# Reading a lysine-rich site: a minibinder and a HEPN domain

Let us begin with a single lysine. It sits on a target helix crowded with other lysines, its charge reaching towards whatever comes near, and any binder that lands here has to deal with it.

The target was a HEPN domain-containing protein from Bacteroidales; the sequence shown may be one domain of it. HEPN domains are small helical folds, often found in bacterial toxin–antitoxin systems.

Target: MKYKSEENFKAANLLITNNMYAASIHCSYYSCFQLSKYLLKALYDIDYATQESESSGKDSHYYVINEISNKIDPISHIAYIDYNSFIAKLKKLRKKADYSVEAILEEEAVKAYQWADKVMTILNTKH

The binder was a helical minibinder of 83 residues.

Starting binder: SNARVALEISDLIDEIFDLLAAGRIEEAIPVLRQIFAIAKENFGGRSPSVDRKIREVEEILKRPPSSTEIVKGANLLFDVEDD

Predicted complex (target, then binder):
Amino acid sequence: MKYKSEENFKAANLLITNNMYAASIHCSYYSCFQLSKYLLKALYDIDYATQESESSGKDSHYYVINEISNKIDPISHIAYIDYNSFIAKLKKLRKKADYSVEAILEEEAVKAYQWADKVMTILNTKH
Amino acid sequence: SNARVALEISDLIDEIFDLLAAGRIEEAIPVLRQIFAIAKENFGGRSPSVDRKIREVEEILKRPPSSTEIVKGANLLFDVEDD
Repeated sequence: MKYKSEENFKAANLLITNNMYAASIHCSYYSCFQLSKYLLKALYDIDYATQESESSGKDSHYYVINEISNKIDPISHIAYIDYNSFIAKLKKLRKKADYSVEAILEEEAVKAYQWADKVMTILNTKH
Repeated sequence: SNARVALEISDLIDEIFDLLAAGRIEEAIPVLRQIFAIAKENFGGRSPSVDRKIREVEEILKRPPSSTEIVKGANLLFDVEDD
């Protein structure tokens, strides 16, 4: 899961330089989501089978985001707000990239990458 | 449509997080109430999972919620259309 997160983060930047903005936003979001899953397993002993079981059906991203958020909050409430804010912005852009007929702008993909970098920084800060 | 409603909810959630990041907790409460009303009207009764999330946010809103409770409420309702 950690290597998938790193690969997606690198791919997001490469896709911007190749004018593939919707695909870049996808990679920016999934880099953050996959690192969140990894840390739940690696630091908090919630294995991926449990994460899948708790996420069964249609709310799979909520469980992961909520659980990692609950680990951040007691360390830094400011980081907790920032994590959730940047994740929500990424989820919104991912929904636009998936479902809107509007073209995705370079500036949107660059913003998503910058937000993903901030999320990755929060997640990699000492817990 | 469901997609239009989902985008409206996500815009309001952005507003909540901007307010919370600025320390404007009391101003985020009526925005969460607005999201709750939209979600209940458009997705209420769709499934047990959706109804549970709506009830959890209703419980949060019975008293002035903390910053943490507002974030939880927003996250519960963010993806409710996908449930």

Everything that follows, structures and outcomes alike, was computed; nothing was measured at the bench.

That lysine is the target's Lys95. Around it lay Lys89, Lys91, Lys92, Arg94 and Lys96, with Tyr99 further along. Elsewhere the site offered Tyr62, His77 and Tyr80, the small residues Ser85 and Ala88, and two acids, Asp59 and Asp73.

In the starting model, the binder met this surface mainly with helices 1 and 4. From helix 1, Asp11 and Asp14 formed salt bridges with Lys92, Asp18 formed one with Lys89, and Phe17 lay against Asn84, Ser85 and Ala88. From helix 4, Asp79 bridged Lys91 and Lys95, while Asn75 and Leu76 met Tyr62. Helix 3 added Lys53, paired with Asp59.

Each variant was compared with the running best, which at first was this starting design.

## 1. Ser10Asp

Ser10 sat on the binder's helix 1, where its small side chain rested against the target's Lys92. The replacement put a negative charge there.

Note re Ser10Asp: predicted to leave affinity for the target about as it was. The running best stayed put.

In the model, Asp10 still touched Lys92 and added a salt bridge with Lys95. Meanwhile, the binder's Asp79 lost its salt bridges with Lys91 and Lys95, and Lys53 lost its own with Asp59. The likely reading is that one new charge pair was offset by those given up.

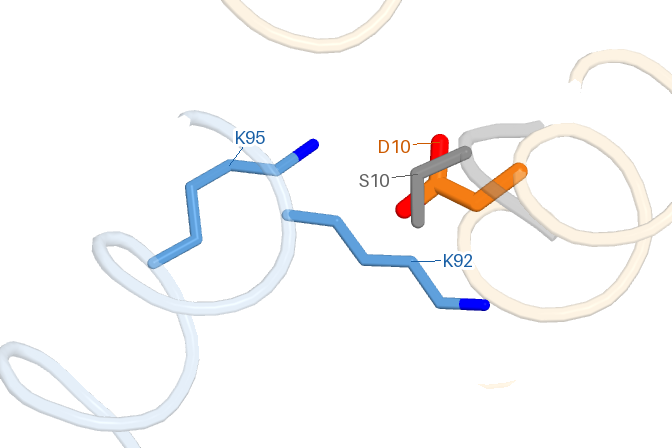
Close-up of Ser10Asp, with the old side chain in gray, the new one in orange, and the target's Lys92 and Lys95 in blue. Throughout, dashed lines are the polar contacts of just the one model drawn; some don't hold up in repeat predictions, and the text doesn't count them.

## 2. Ser67Asn

Ser67, on helix 4, hydrogen-bonded to the target's His77 and packed against it. Asparagine is larger but still polar.

The Ser67Asn variant of the binder was predicted to keep its affinity, near enough, and it was not carried forward.

Asn67 kept the hydrogen bond to His77 but not the packing. Further off, Ala3 and Leu7 picked up contacts with Tyr99, Lys95 and Lys96, while Thr68 lost its hydrogen bonds to Asp73 and Tyr80. The shared polarity of the two side chains probably explains why the His77 bond survived.

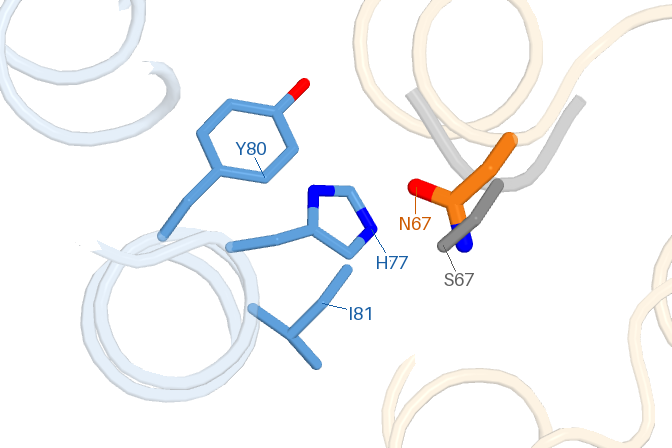
Close-up of Ser67Asn, with the target's His77, Tyr80 and Ile81.

## 3. Asp83Glu

Asp83 was the binder's last residue, in the loop after helix 4. It lay near the target's Asp59, an acid beside an acid. The replacement kept the charge and lengthened the side chain.

The Asp83Glu variant's predicted affinity for the target was roughly maintained, and the running best did not change.

Glu83 moved out of Asp59's company and came only loosely near Lys58. So faint a contact would be expected to add little.

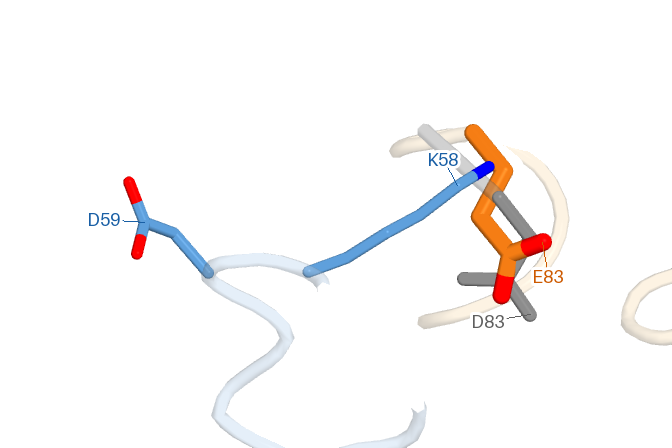
Close-up of Asp83Glu, with the target's Lys58 and Asp59.

## 4. Ile13Tyr

Ile13, on helix 1, only grazed the target's Ala88. The replacement put a bulky aromatic ring with a hydroxyl group in its place.

The affinity of the Ile13Tyr variant, set against the running best, was predicted to come out far behind, so isoleucine stayed.

Tyr13 made no lasting contact with the target. The contacts alone don't account for so large a drop; the extra size may have been hard to accommodate.

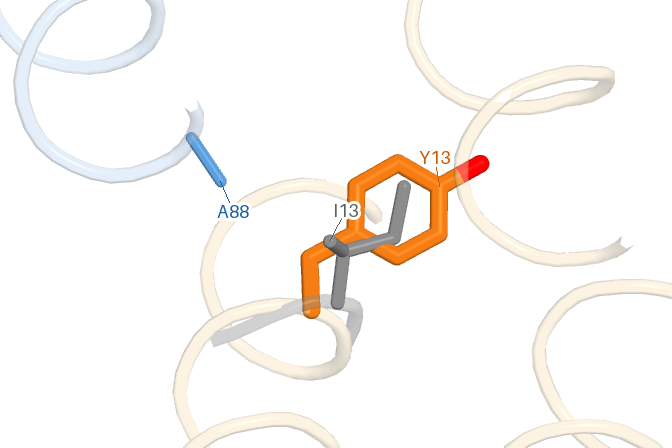
Close-up of Ile13Tyr, with the target's Ala88.

## 5. Ala3Arg

Ala3, near the start of helix 1, had no lasting contact with the target. Arginine gave this position a long, positively charged side chain.

The Ala3Arg variant — keeper; predicted to bind the target better. It became the running best, and Arg3 was carried forward.

Arg3 now packed against the target's Tyr99. The likely gain is reach: a long side chain could meet an aromatic ring that alanine had left alone.

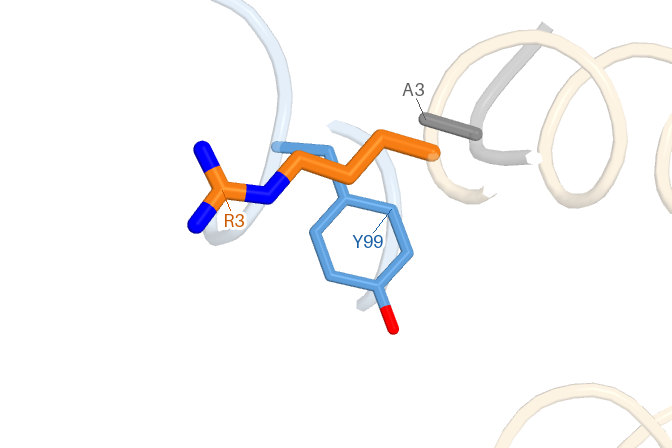
Close-up of Ala3Arg, with the target's Tyr99.

## 6. Ser10Met

Back to position 10, now with Arg3 in place. Ser10 still rested against Lys92. Methionine is longer and nonpolar.

Note re Ser10Met: predicted to make little difference to affinity for the target. Serine was kept.

Met10 touched both Lys92 and Lys95. Nearby, the binder's Asp82 took over the salt bridge with Lys95 that Glu81 had been making. Methionine probably met the carbon chains of the lysines, a modest kind of contact beside a charge pair.

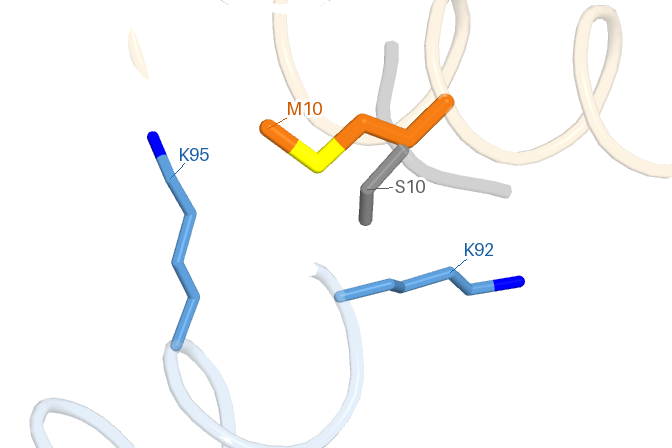
Close-up of Ser10Met, with the target's Lys92 and Lys95.

## 7. Leu76Phe

Leu76, on helix 4, packed on the target's Tyr62. Phenylalanine offered a ring to meet a ring.

The Leu76Phe variant of the binder was predicted to hold its affinity at about the same level, and the running best stood.

Phe76 packed on Tyr62 just as leucine had. Elsewhere, Thr68 lost its backbone hydrogen bond to Tyr80, and the binder's Asp79 drew close to Asp59, a pairing of like charges. Either nonpolar side chain seems able to cover Tyr62.

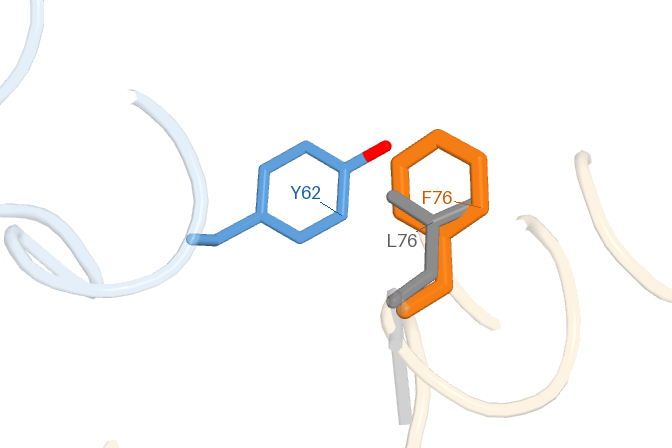
Close-up of Leu76Phe, with the target's Tyr62.

## 8. Glu81Lys

Glu81, late in helix 4, formed a salt bridge with our opening residue, Lys95. The replacement reversed its charge.

The Glu81Lys variant's affinity for the target was predicted to decrease. Glutamate stayed.

Lys81 had no lasting contact with the target, and the whole binder shifted in its pose. Asp82 did pick up a salt bridge with Lys95, but Asp18 lost its own with Lys89, Phe17 let go of Ala88, and Asn75 came off Tyr62. The simplest inference is repulsion: a positive charge had been placed among positive charges.

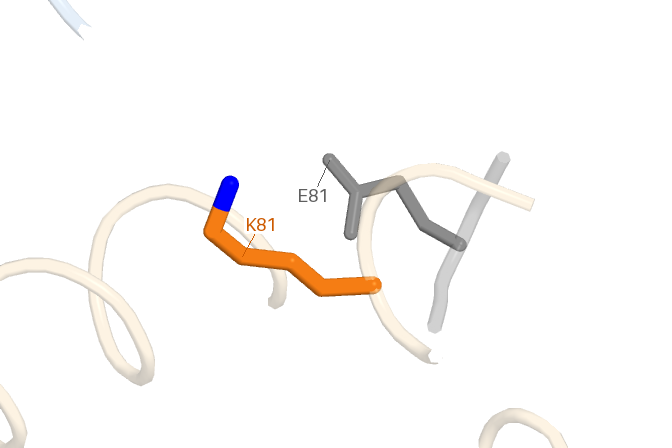
Close-up of Glu81Lys, with the old binder laid onto the new pose and no target residue close enough to be drawn.

## 9. Phe78Ser

Phe78, on helix 4, looked well occupied. Its side chain packed against the target's Ala88, Lys91, Lys92 and Lys95, and its backbone hydrogen-bonded to Lys95. Serine removed the ring altogether.

The affinity of the Phe78Ser variant, set against the running best, was predicted to come out ahead. Ser78 joined Arg3 in the new running best.

The backbone hydrogen bond to Lys95 remained, and Ser78 gained a hydrogen bond to Lys91. All that packing was gone, yet the prediction improved, perhaps because a small polar group suits a lysine-rich patch better than a greasy ring does.

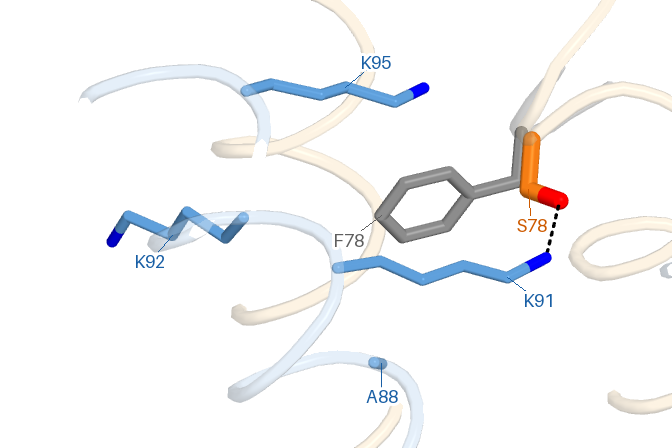
Close-up of Phe78Ser, with the target's Ala88, Lys91, Lys92 and Lys95.

## 10. Ile13Val

Position 13 again, where isoleucine still only brushed Ala88. Valine is slightly smaller and just as nonpolar.

The Ile13Val variant — no real gain, no real loss, by prediction. Isoleucine stayed.

Val13 brushed Ala88 in the same way, while Ala6 found Tyr99 and Asp79 packed on Lys91. So small a change in size and character probably left this spot much as it had been.

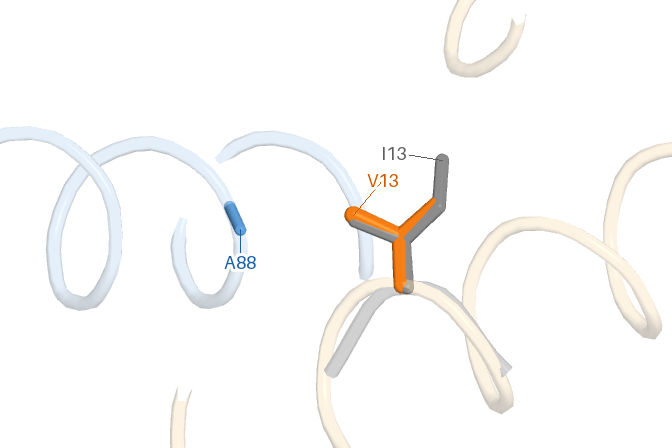
Close-up of Ile13Val, with the target's Ala88.

## 11. Asp83His

Here was the terminal loop once more, with Asp83 still near the like-charged Asp59. Histidine took away the negative charge and brought in a ring.

Note re Asp83His: predicted to leave affinity for the target broadly unchanged. The running best held.

His83 made no lasting contact. The awkward pairing of acids was gone, but nothing took its place, which may be why little changed.

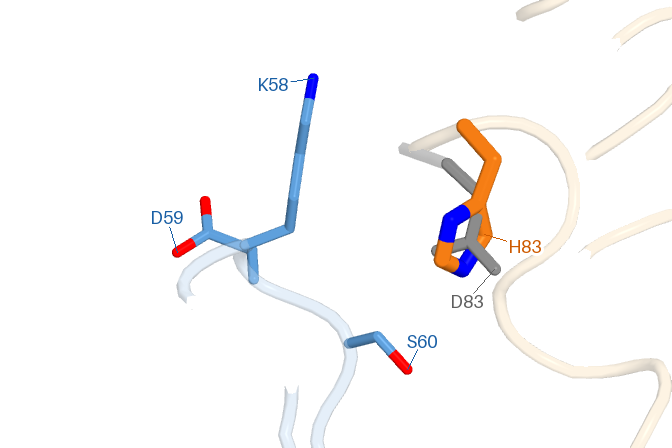
Close-up of Asp83His, with the target's Lys58, Asp59 and Ser60.

## 12. Ser78Trp

At position 78, serine was now the resident, bonded to Lys91 through its side chain and to Lys95 through its backbone. The replacement brought in the largest aromatic side chain.

The Ser78Trp variant of the binder was predicted to lose affinity, and Ser78 was retained.

Trp78 packed on Lys91, Lys92 and Lys95, but both hydrogen bonds disappeared. On helix 1, Leu7 lost Lys95 and Tyr99, and Asp14 no longer packed on Lys92. As with phenylalanine earlier, broad aromatic contact with the lysines seems to have been worth less than serine's small, polar fit.

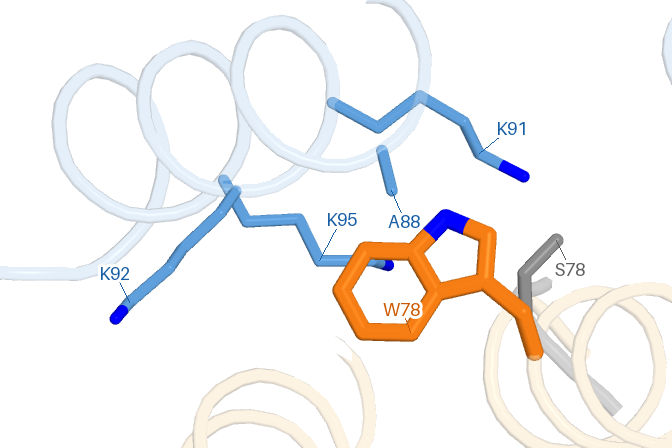
Close-up of Ser78Trp, with the target's Ala88, Lys91, Lys92 and Lys95.

## 13. Ser10Asp, in the newer background

This was the first replacement over again, but in a binder that now carried Arg3 and Ser78. Ser10 was still resting on Lys92.

The Ser10Asp variant's affinity for the target was this time predicted to decrease. Serine remained.

Asp10 again touched Lys92 and bridged Lys95, and Asp82 bridged Lys95 too. But Arg3 lost Tyr99, and Leu7 lost both Tyr99 and Lys95. The new charge pair probably failed to repay those losses.

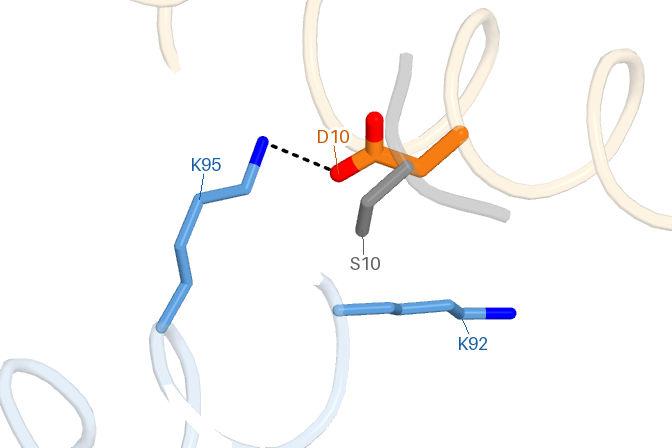
Close-up of Ser10Asp in the newer background, with the target's Lys92 and Lys95.

## 14. Asp14Val

Asp14, on helix 1, formed salt bridges with Lys89 and Lys92 and packed on Lys92. Valine gave up the charge entirely.

The affinity of the Asp14Val variant, set against the running best, was predicted to come out ahead. Val14 was carried forward with Arg3 and Ser78.

Val14 packed on Ala88, Lys89 and Lys92, while Thr68, away on helix 4, no longer packed on Tyr80. A plausible reason is that a compact nonpolar side chain suited Ala88 and the carbon chains of its lysine neighbours.

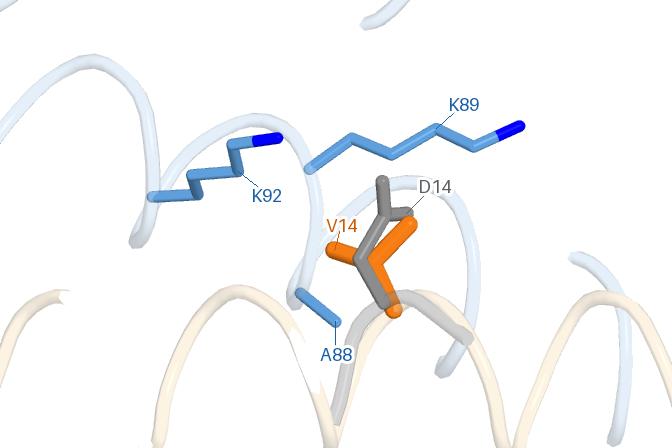
Close-up of Asp14Val, with the target's Ala88, Lys89 and Lys92.

## 15. Phe17Ser

Phe17, one turn further along helix 1, packed on Asn84, Ser85 and Ala88. Serine exchanged that ring for a small polar group.

The Phe17Ser variant — neither gain nor loss to speak of, by prediction. Phenylalanine stayed.

Ser17 hydrogen-bonded to the target's Ser85 and packed on it, and Thr68 regained its packing on Tyr80. The polar contact may have made up for the lost nonpolar ones.

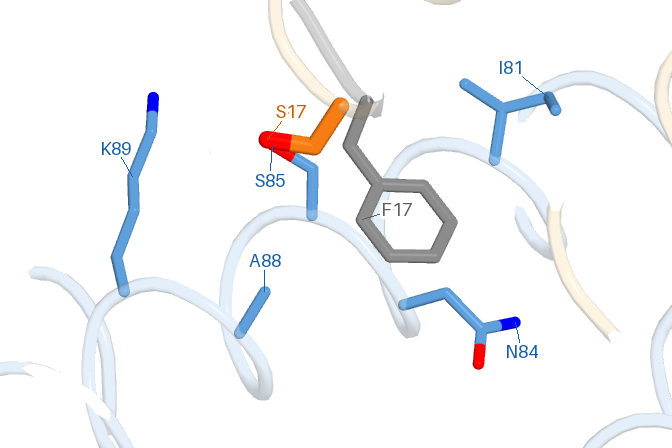
Close-up of Phe17Ser, with the target's Ile81, Asn84, Ser85, Ala88 and Lys89.

## 16. Asp82Glu

Asp82, near the end of helix 4, came only loosely near Lys58 and Tyr99. Glutamate kept the charge and extended the reach.

Note re Asp82Glu: predicted to have little effect on affinity for the target. Aspartate was kept.

Glu82 formed a salt bridge with Arg94. This was a sensible pairing of charges, though apparently not enough to shift the prediction.

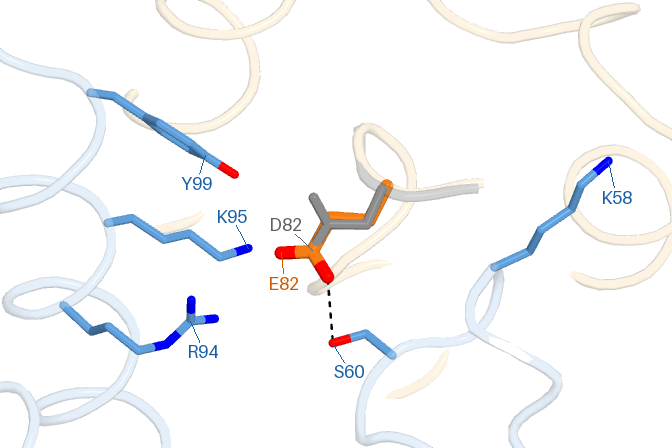
Close-up of Asp82Glu, with the target's Lys58, Ser60, Arg94, Lys95 and Tyr99.

## The overall best, and what this target wants

The overall best was the Asp14Val variant, which carried Ala3Arg + Phe78Ser + Asp14Val relative to the start. It was predicted to bind far better than the starting design, in a confidently modelled pose.

Final binder: SNRRVALEISDLIVEIFDLLAAGRIEEAIPVLRQIFAIAKENFGGRSPSVDRKIREVEEILKRPPSSTEIVKGANLLSDVEDD

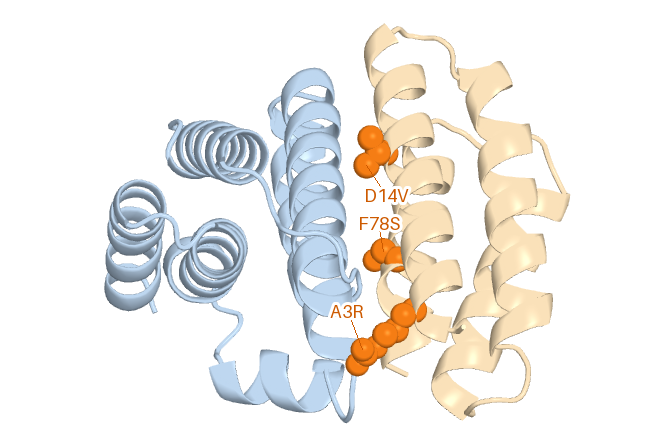
The whole final complex, with the target in pale blue, the binder in pale orange, and the side chains that differ from the start as orange spheres.

What did the predictions favor? On helix 1, they favored a long side chain at position 3 to reach Tyr99, and a small nonpolar one at 14, against Ala88, Lys89 and Lys92. Position 10 was best left as serine: methionine brought nothing clear, and aspartate went from neutral to harmful as the background changed. Position 13 tolerated valine but not tyrosine, so bulk there is best avoided. Position 17 accepted either phenylalanine or serine.

On helix 4, position 78 favored small and polar over large and aromatic, with serine ahead of both phenylalanine and tryptophan. Position 81 favored a negative charge facing Lys95; lysine there was costly. Position 76 needed a nonpolar side chain over Tyr62, and leucine served as well as phenylalanine. Position 67 kept its bond to His77 with either serine or asparagine. Positions 82 and 83 gave little response to the changes tried.

Other contacts in the final model were never tested by replacement, so their worth is only inferred: Asp11 with Lys92, Asp18 with Lys89, Asp79 with Lys91 and Lys95, Arg52 and Lys53 with Asp59, and Asn75 with Tyr62 and Asn84.

The broad lesson is about balance. Acids suit this lysine-rich surface, but the predictions did not reward every added salt bridge, and one position improved by giving its charge up. They favored keeping the acid at 81, fitting small side chains at 14 and 78, and avoiding added positive charge near Lys95 or bulky rings at 13 and 78.